# Tuning a nanobody against a Streptomyces acetyltransferase

The target was an acetyltransferase (GNAT) family protein from Streptomyces.

Target sequence: MTPVLHTERLTFRPYRPEDEDVFVALLRDEEVCRWMGQERVPEADLRTLFRAILTDVYPQHRFDVWGLWREEVYVGHAEVKKTGNADGHELITALAPQYWGRGLGTEVVRGLLRHAADNLGRKEAYGMVGADNTASLAMCRRLGFRHVRDVVGDDGTVTRLVVIPTTDPD

Starting nanobody, numbered sequentially along the chain: QVQLQESGGGLVQAGGSLRLSCAASGYDVSERVNGWYRQAPGKEREFVAAITISGKINYADSVKGRFTISRDNAKNTVYLQMNSLKPEDTAVYYCAALDIDGRYRFYWGQGTQVTVSS

Modelled complex:
Amino acid sequence: MTPVLHTERLTFRPYRPEDEDVFVALLRDEEVCRWMGQERVPEADLRTLFRAILTDVYPQHRFDVWGLWREEVYVGHAEVKKTGNADGHELITALAPQYWGRGLGTEVVRGLLRHAADNLGRKEAYGMVGADNTASLAMCRRLGFRHVRDVVGDDGTVTRLVVIPTTDPD
Amino acid sequence: QVQLQESGGGLVQAGGSLRLSCAASGYDVSERVNGWYRQAPGKEREFVAAITISGKINYADSVKGRFTISRDNAKNTVYLQMNSLKPEDTAVYYCAALDIDGRYRFYWGQGTQVTVSS
């Protein structure tokens, strides 16, 4: 149900059981956790999450989740899912640090926007970016995201809700 | 708000049995991934068992055949039946719920002590 997507350099492919180790390694990476605004969690928790993606998310069509591949090399993770912070869908991305600074983050976001427009019929998509994540906020500004509001978590952390049209409005 | 409360821990002799319960509020247990984890003193928290939304079950190798996870949707409760207990099973046991629709947030109970004497 989650479709395979293609961009200039990347293939967005639904996860398979053999991808568990690369998924866990990505999301335990300290720099990736910092970029996503998430604390590093035990490995077993990420394995439970990965298995739930395969057993619950895909079969129930709850949301779309991909591994990101440059040819046969795993470079990152992407999701498009409903959010409790707005009436709409949130884009979630993470790339391994060795692939940062090469325009791949922008390429992933544009691929997700195309998918949201063409396959989900959405006119807008959202992002949640830590208020102190200046690099991610700068990327969002370059892509044309607008700030909607701040969201304060239970632990006092501040996350910025941002929004972008899935296609050019004019 | 999601809240989880464990009960059923205690002191038991090796070879004995205990049944842990996890009463959930703020969500239906059928709507989230539910699990049991344990932590012995001086060790990292480790996975014990999980039951997914679709009802698929996974166990740690160390407990397969001895422990059974289940849930009762009418009572909104998740259980861990622990049989053939060993001193190595001594730990604080935590139930957990995973919210897969958001940012993969885990919710944890406060834990219940299980002590297995030799």

Every structure and binding outcome described here was predicted by computer rather than measured.

## 1. D101→F

With D101→F, the binder was predicted to hold the target far less firmly. In the starting design, this CDR3 aspartate formed a salt bridge with the target's R62. Phenylalanine cannot pair with that positive charge in the same way, which may be why the variant had no reliable binding pose. The starting design remained the incumbent.

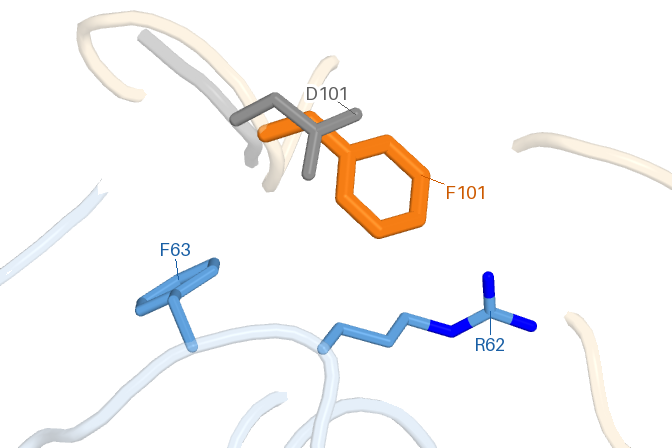
D101→F beside target R62 and F63, with the old side chain gray, the new one orange and target residues blue. Dashes in these pictures mark polar contacts in a single prediction; only those that persist from model to model count as bonds in the text.

## 2. I53→H/F106→L

The computed binding call for I53→H/F106→L was a loss. In CDR2, I53 had rested against target D56 and hydrogen-bonded to it through the backbone. Histidine bonded to target D56, Q60 and R62, while the new CDR3 leucine lay against target D45, as F106 had. Among other shifts, binder I100 left target R62 and binder Y104 left target F63. The extra hydrogen bonds brought no net benefit, and the pair was dropped.

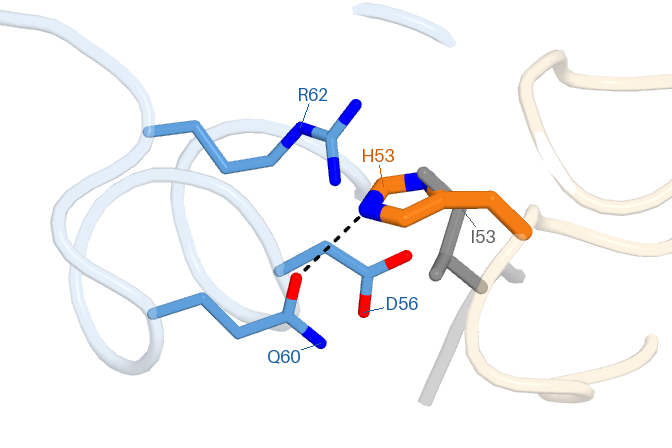
I53→H with target D56, Q60 and R62.

## 3. G102→Q

Variant G102→Q showed essentially no change in predicted affinity. The backbone of this CDR3 glycine had hydrogen-bonded to target K81, whereas glutamine only grazed K81 and G84. The binder's framework R45 picked up contact with target P42 and a salt bridge to target D45, perhaps offsetting the lost bond. The incumbent stayed.

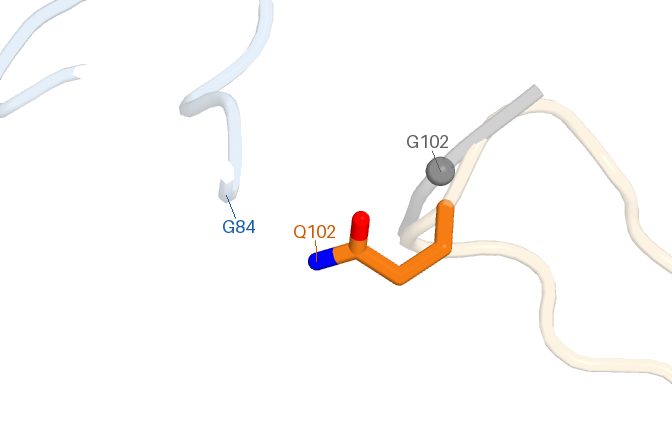
G102→Q near target G84.

## 4. D101→S

With D101→S, the binder's modelled grip was much weaker, and the substitution was discarded. Serine is small and polar, yet the variant could not be placed convincingly on the target. That suggested the missing charge opposite target R62 mattered more than the size of the replacement.

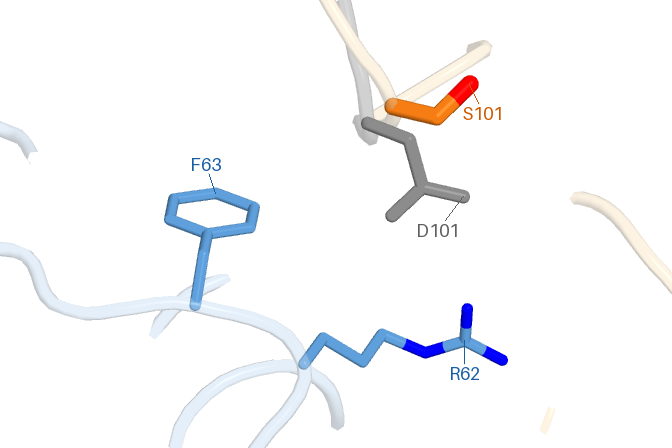
D101→S beside target R62 and F63.

## 5. V33→A

The prediction for V33→A was a large loss of binding. This CDR1 valine only brushed target T48, A52 and D56, so its contacts did not explain why trimming it left no dependable pose. It may have supported the binder's own loops. Valine was retained.

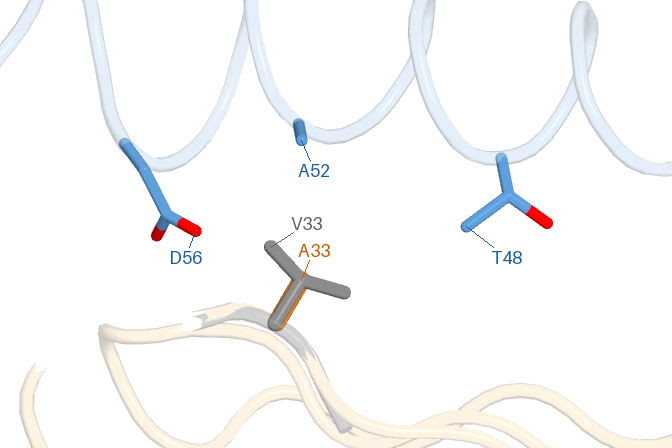
V33→A near target T48, A52 and D56.

## 6. R103→L

Variant R103→L, modelled against the target, lost affinity. The CDR3 arginine had formed a salt bridge with target E90 and a hydrogen bond to the backbone of target M128. Leucine's hydrocarbon side chain can do neither, and a new backbone bond to target Q38 apparently fell short of compensating. Arginine stayed.

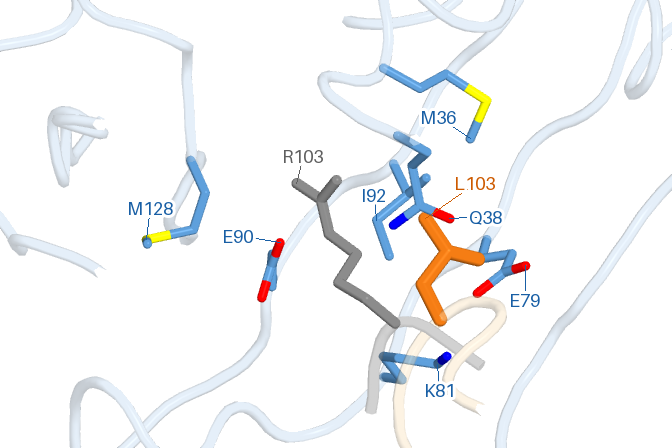
R103→L among target residues including Q38, E90 and M128.

## 7. T52→R/K56→S

With T52→R/K56→S, the binder was expected to hold on far more weakly. In CDR2, T52 had touched and hydrogen-bonded to target D56, while K56 lay against target T55. No credible complex emerged, and the pair was rejected. A long arginine may have crowded the site, though its effect could not be separated from that of shortening the lysine.

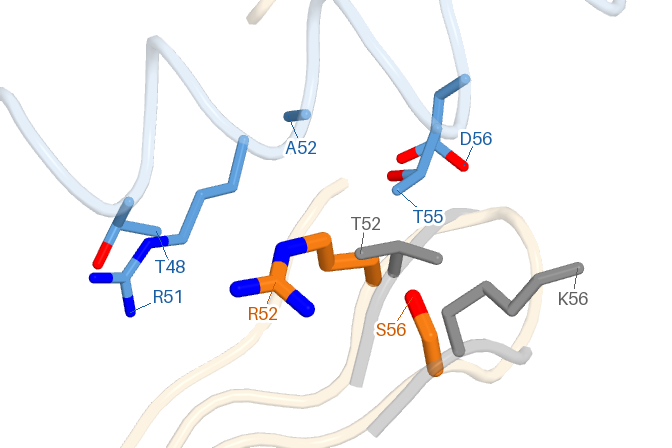
T52→R/K56→S with target residues including T55 and D56.

## 8. D101→G/R105→D

For D101→G/R105→D, the computed call was a large loss, leaving the incumbent in place. The variant had no well-defined position on the target. Binder R105, also in CDR3, had made no consistent target contact, so losing the salt bridge from D101 to target R62 was the simpler explanation. The charge reversal could also have disturbed the loop.

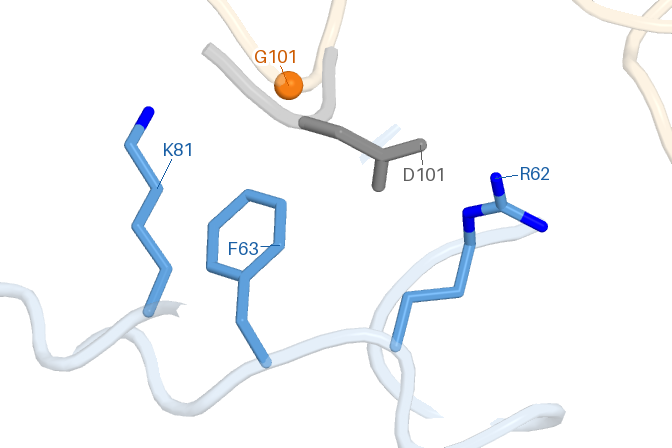
D101→G with target R62, F63 and K81.

## 9. F106→L

Variant F106→L, now tested alone, lost predicted affinity and was set aside. Leucine still met target D45, but the binder's framework W108 no longer did, and binder I100 traded target R62 for L49. The broad aromatic ring probably helped position its neighbours. This substitution might therefore have accounted for some of the loss in variant 2.

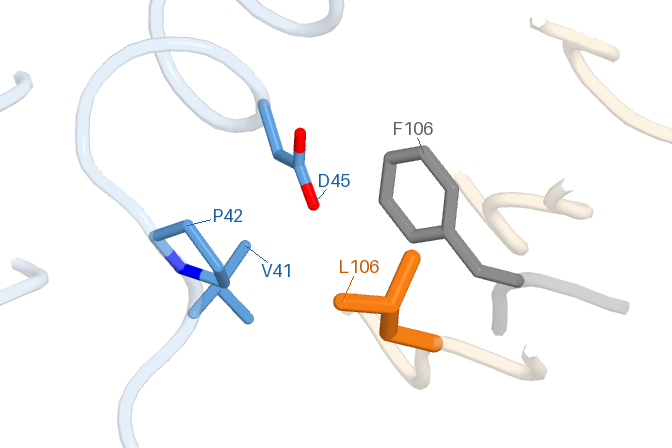
F106→L beside target V41, P42 and D45.

## 10. T52→Q/D101→Y

With T52→Q/D101→Y, the modelled binder held the target less firmly. Glutamine stayed against target D56 but lacked threonine's hydrogen bond. Tyrosine replaced the salt bridge with a hydrogen bond to target R62 and leaned on both R62 and F63. That partial replacement may explain why this variant fared less badly than earlier ones lacking D101. Neither substitution was kept.

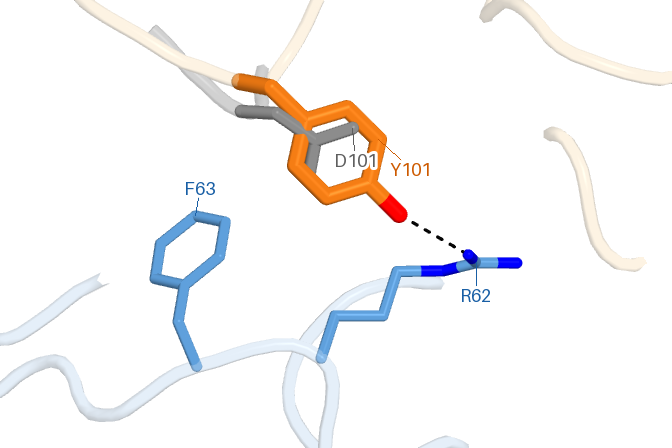
D101→Y beside target R62 and F63.

## 11. S54→G/D101→G

The predicted result for S54→G/D101→G was a steep loss of binding, and the incumbent stood. In CDR2, S54 had hydrogen-bonded to target D56 and the backbone of target T55. The glycines removed both its hydroxyl and the charge facing target R62, and may have loosened both loops. No trustworthy pose remained.

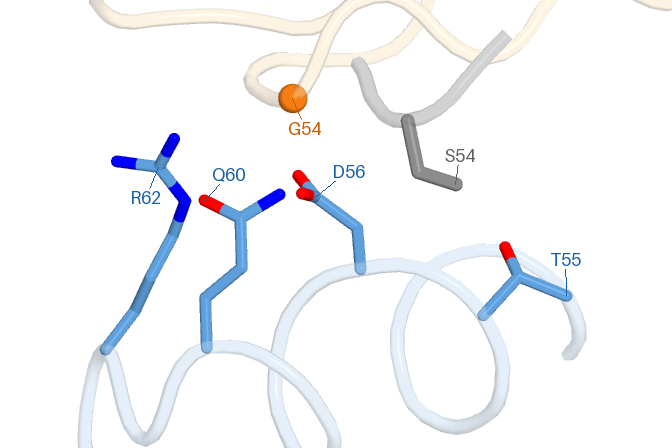
S54→G with target T55, D56, Q60 and R62.

## 12. S54→T/G102→N

Variant S54→T/G102→N gained computed affinity and became the incumbent. Threonine, which adds a methyl group to serine, preserved the hydrogen bonds to target T55 and D56 and also reached target Q60. Asparagine gave up glycine's bond to target K81 and found no lasting partner.

Elsewhere, the binder's framework E44 and R45 settled against target P42, R45 formed a salt bridge with target D45, and binder L98 left target L49. Threonine looked the likelier contributor, but no variant isolated it.

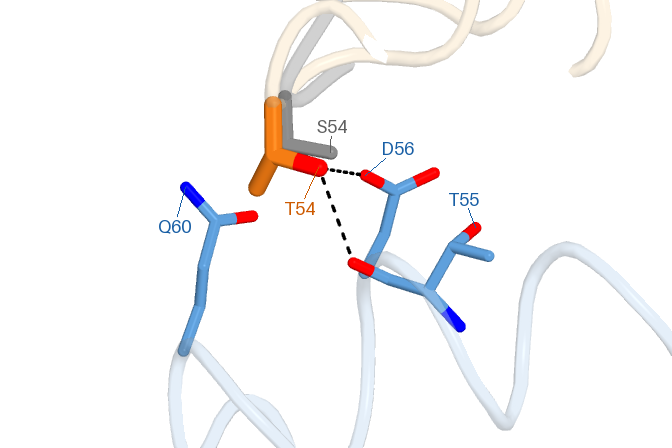
S54→T with target T55, D56 and Q60.

## 13. I53→Y

With I53→Y, the predicted hold was far weaker than the new incumbent's. Tyrosine lay against target D56, Q60 and R62 and hydrogen-bonded to the latter two. However, the backbone bond to D56 disappeared, as did binder T54's bond to target T55 and the framework contacts with target P42. The larger ring may have shifted how the binder sat. Isoleucine stayed.

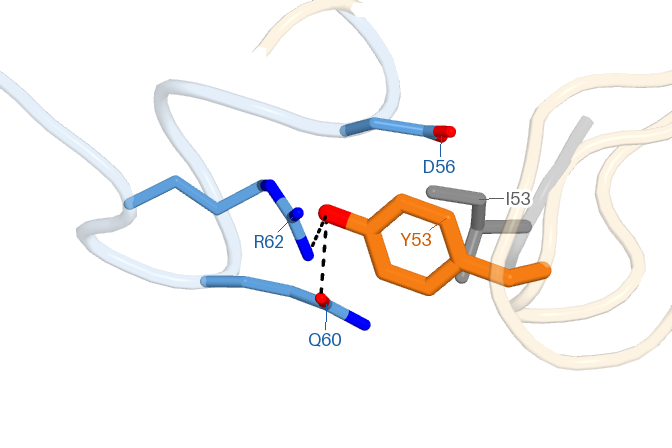
I53→Y with target D56, Q60 and R62.

## 14. I53→H/L98→Y

The modelled call for I53→H/L98→Y was a large loss, and neither substitution advanced. Binder I53 had rested on target D56, and L98, in CDR3, on target T48. Two rings may have fitted poorly where branched aliphatic side chains had been, but without a reliable pose the cause remained unclear.

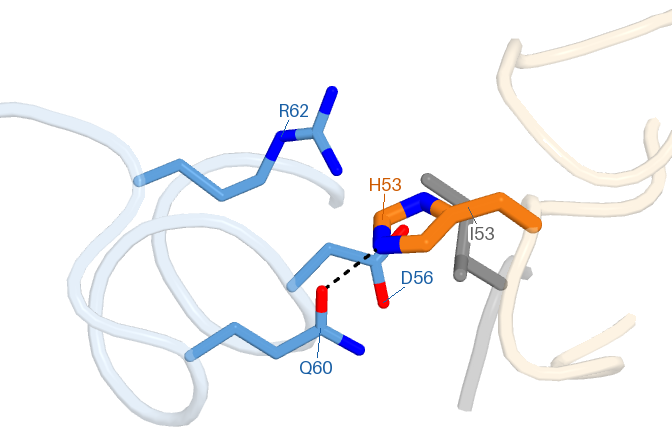
I53→H near target D56, Q60 and R62.

## 15. I100→V

Variant I100→V gained predicted affinity and was carried forward alongside S54→T/G102→N. Valine, one carbon smaller, preserved this CDR3 position's packing against target V57 and R62 and added a backbone hydrogen bond to target K81. The shorter side chain may have let the loop settle more comfortably while staying hydrophobic.

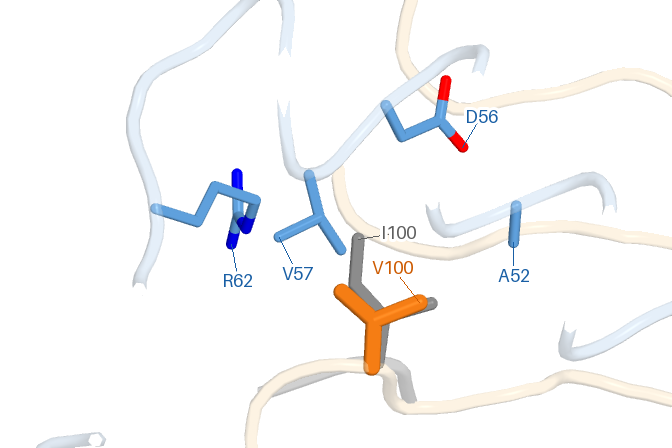
I100→V among target A52, D56, V57 and R62.

## 16. I53→H

With I53→H alone added to the incumbent, the binder was computed to hold far less firmly. Histidine hydrogen-bonded to target D56 and Q60, but the backbone bond to D56 was lost. So were the bonds from binder T52 to target D56 and from binder T54 to target T55. As with tyrosine, new contacts seemed to come at the expense of the existing CDR2 network. The incumbent was unchanged.

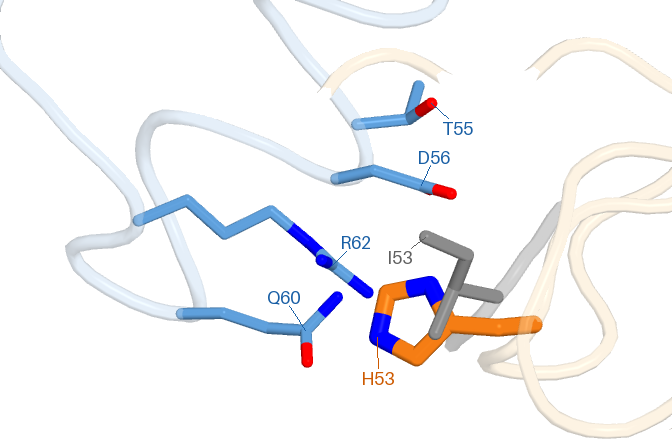
I53→H with target T55, D56, Q60 and R62.

## 17. K56→V/N58→Q

The predicted binding call for K56→V/N58→Q was a gain, and both CDR2 substitutions were kept. Valine sat against target T55 as lysine had, and glutamine reached target R51, where the shorter asparagine had lacked a stable contact. Binder T52 added packing against target T55, and binder T54 against target D56, although V100 lost its bond to target K81. Longer reach or less positive charge near target R51 could have helped, but neither substitution was tested alone.

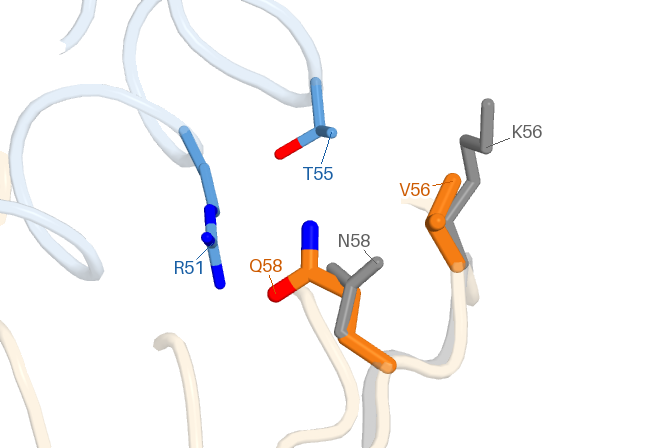
K56→V/N58→Q beside target R51 and T55.

## What this target wants from a binder

The best design was variant 17, which combined S54→T/K56→V/N58→Q/I100→V/G102→N. It was predicted to bind far better than the starting nanobody, with a confidently modelled interface.

Final sequence: QVQLQESGGGLVQAGGSLRLSCAASGYDVSERVNGWYRQAPGKEREFVAAITITGVIQYADSVKGRFTISRDNAKNTVYLQMNSLKPEDTAVYYCAALDVDNRYRFYWGQGTQVTVSS

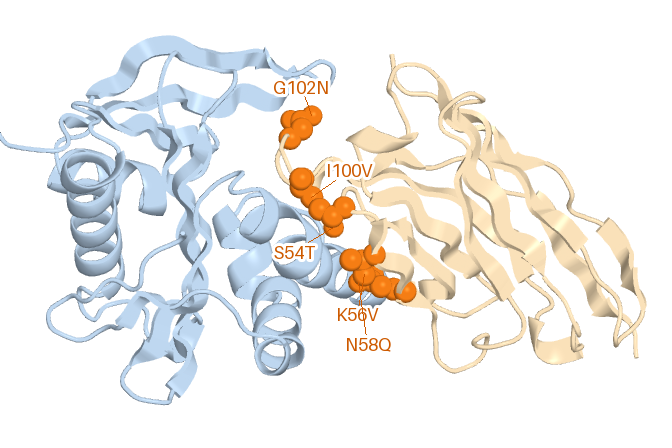
The final complex, with the target pale blue, the binder pale orange and side chains that differ from the start as orange spheres.

In CDR2, the predictions favored compact side chains around target T55 and D56: threonines at binder positions 52 and 54 for hydrogen bonding, with isoleucine between them. Valine at 56 and glutamine at 58 were favored as a pair, extending the contact to target R51.

In CDR3, they favored complementary charges, with D101 facing target R62 and R103 facing target E90, plus a small hydrophobic valine at 100 and phenylalanine over leucine at 106. Binder Y104 lay against target L49, I53, F63 and E79, while framework Y37, E44, R45 and W108 covered the target's P42 to T48 stretch. Those binder residues were never varied, so their preferences remained untested.

The predictions argued against removing either of those CDR3 charges, shrinking binder V33 or placing histidine or tyrosine at binder position 53. Those rings added hydrogen bonds yet appeared only in variants with weaker predicted binding, whereas the favored variants kept the CDR2 hydrogen bonds and CDR3 salt bridges and adjusted the fit around them.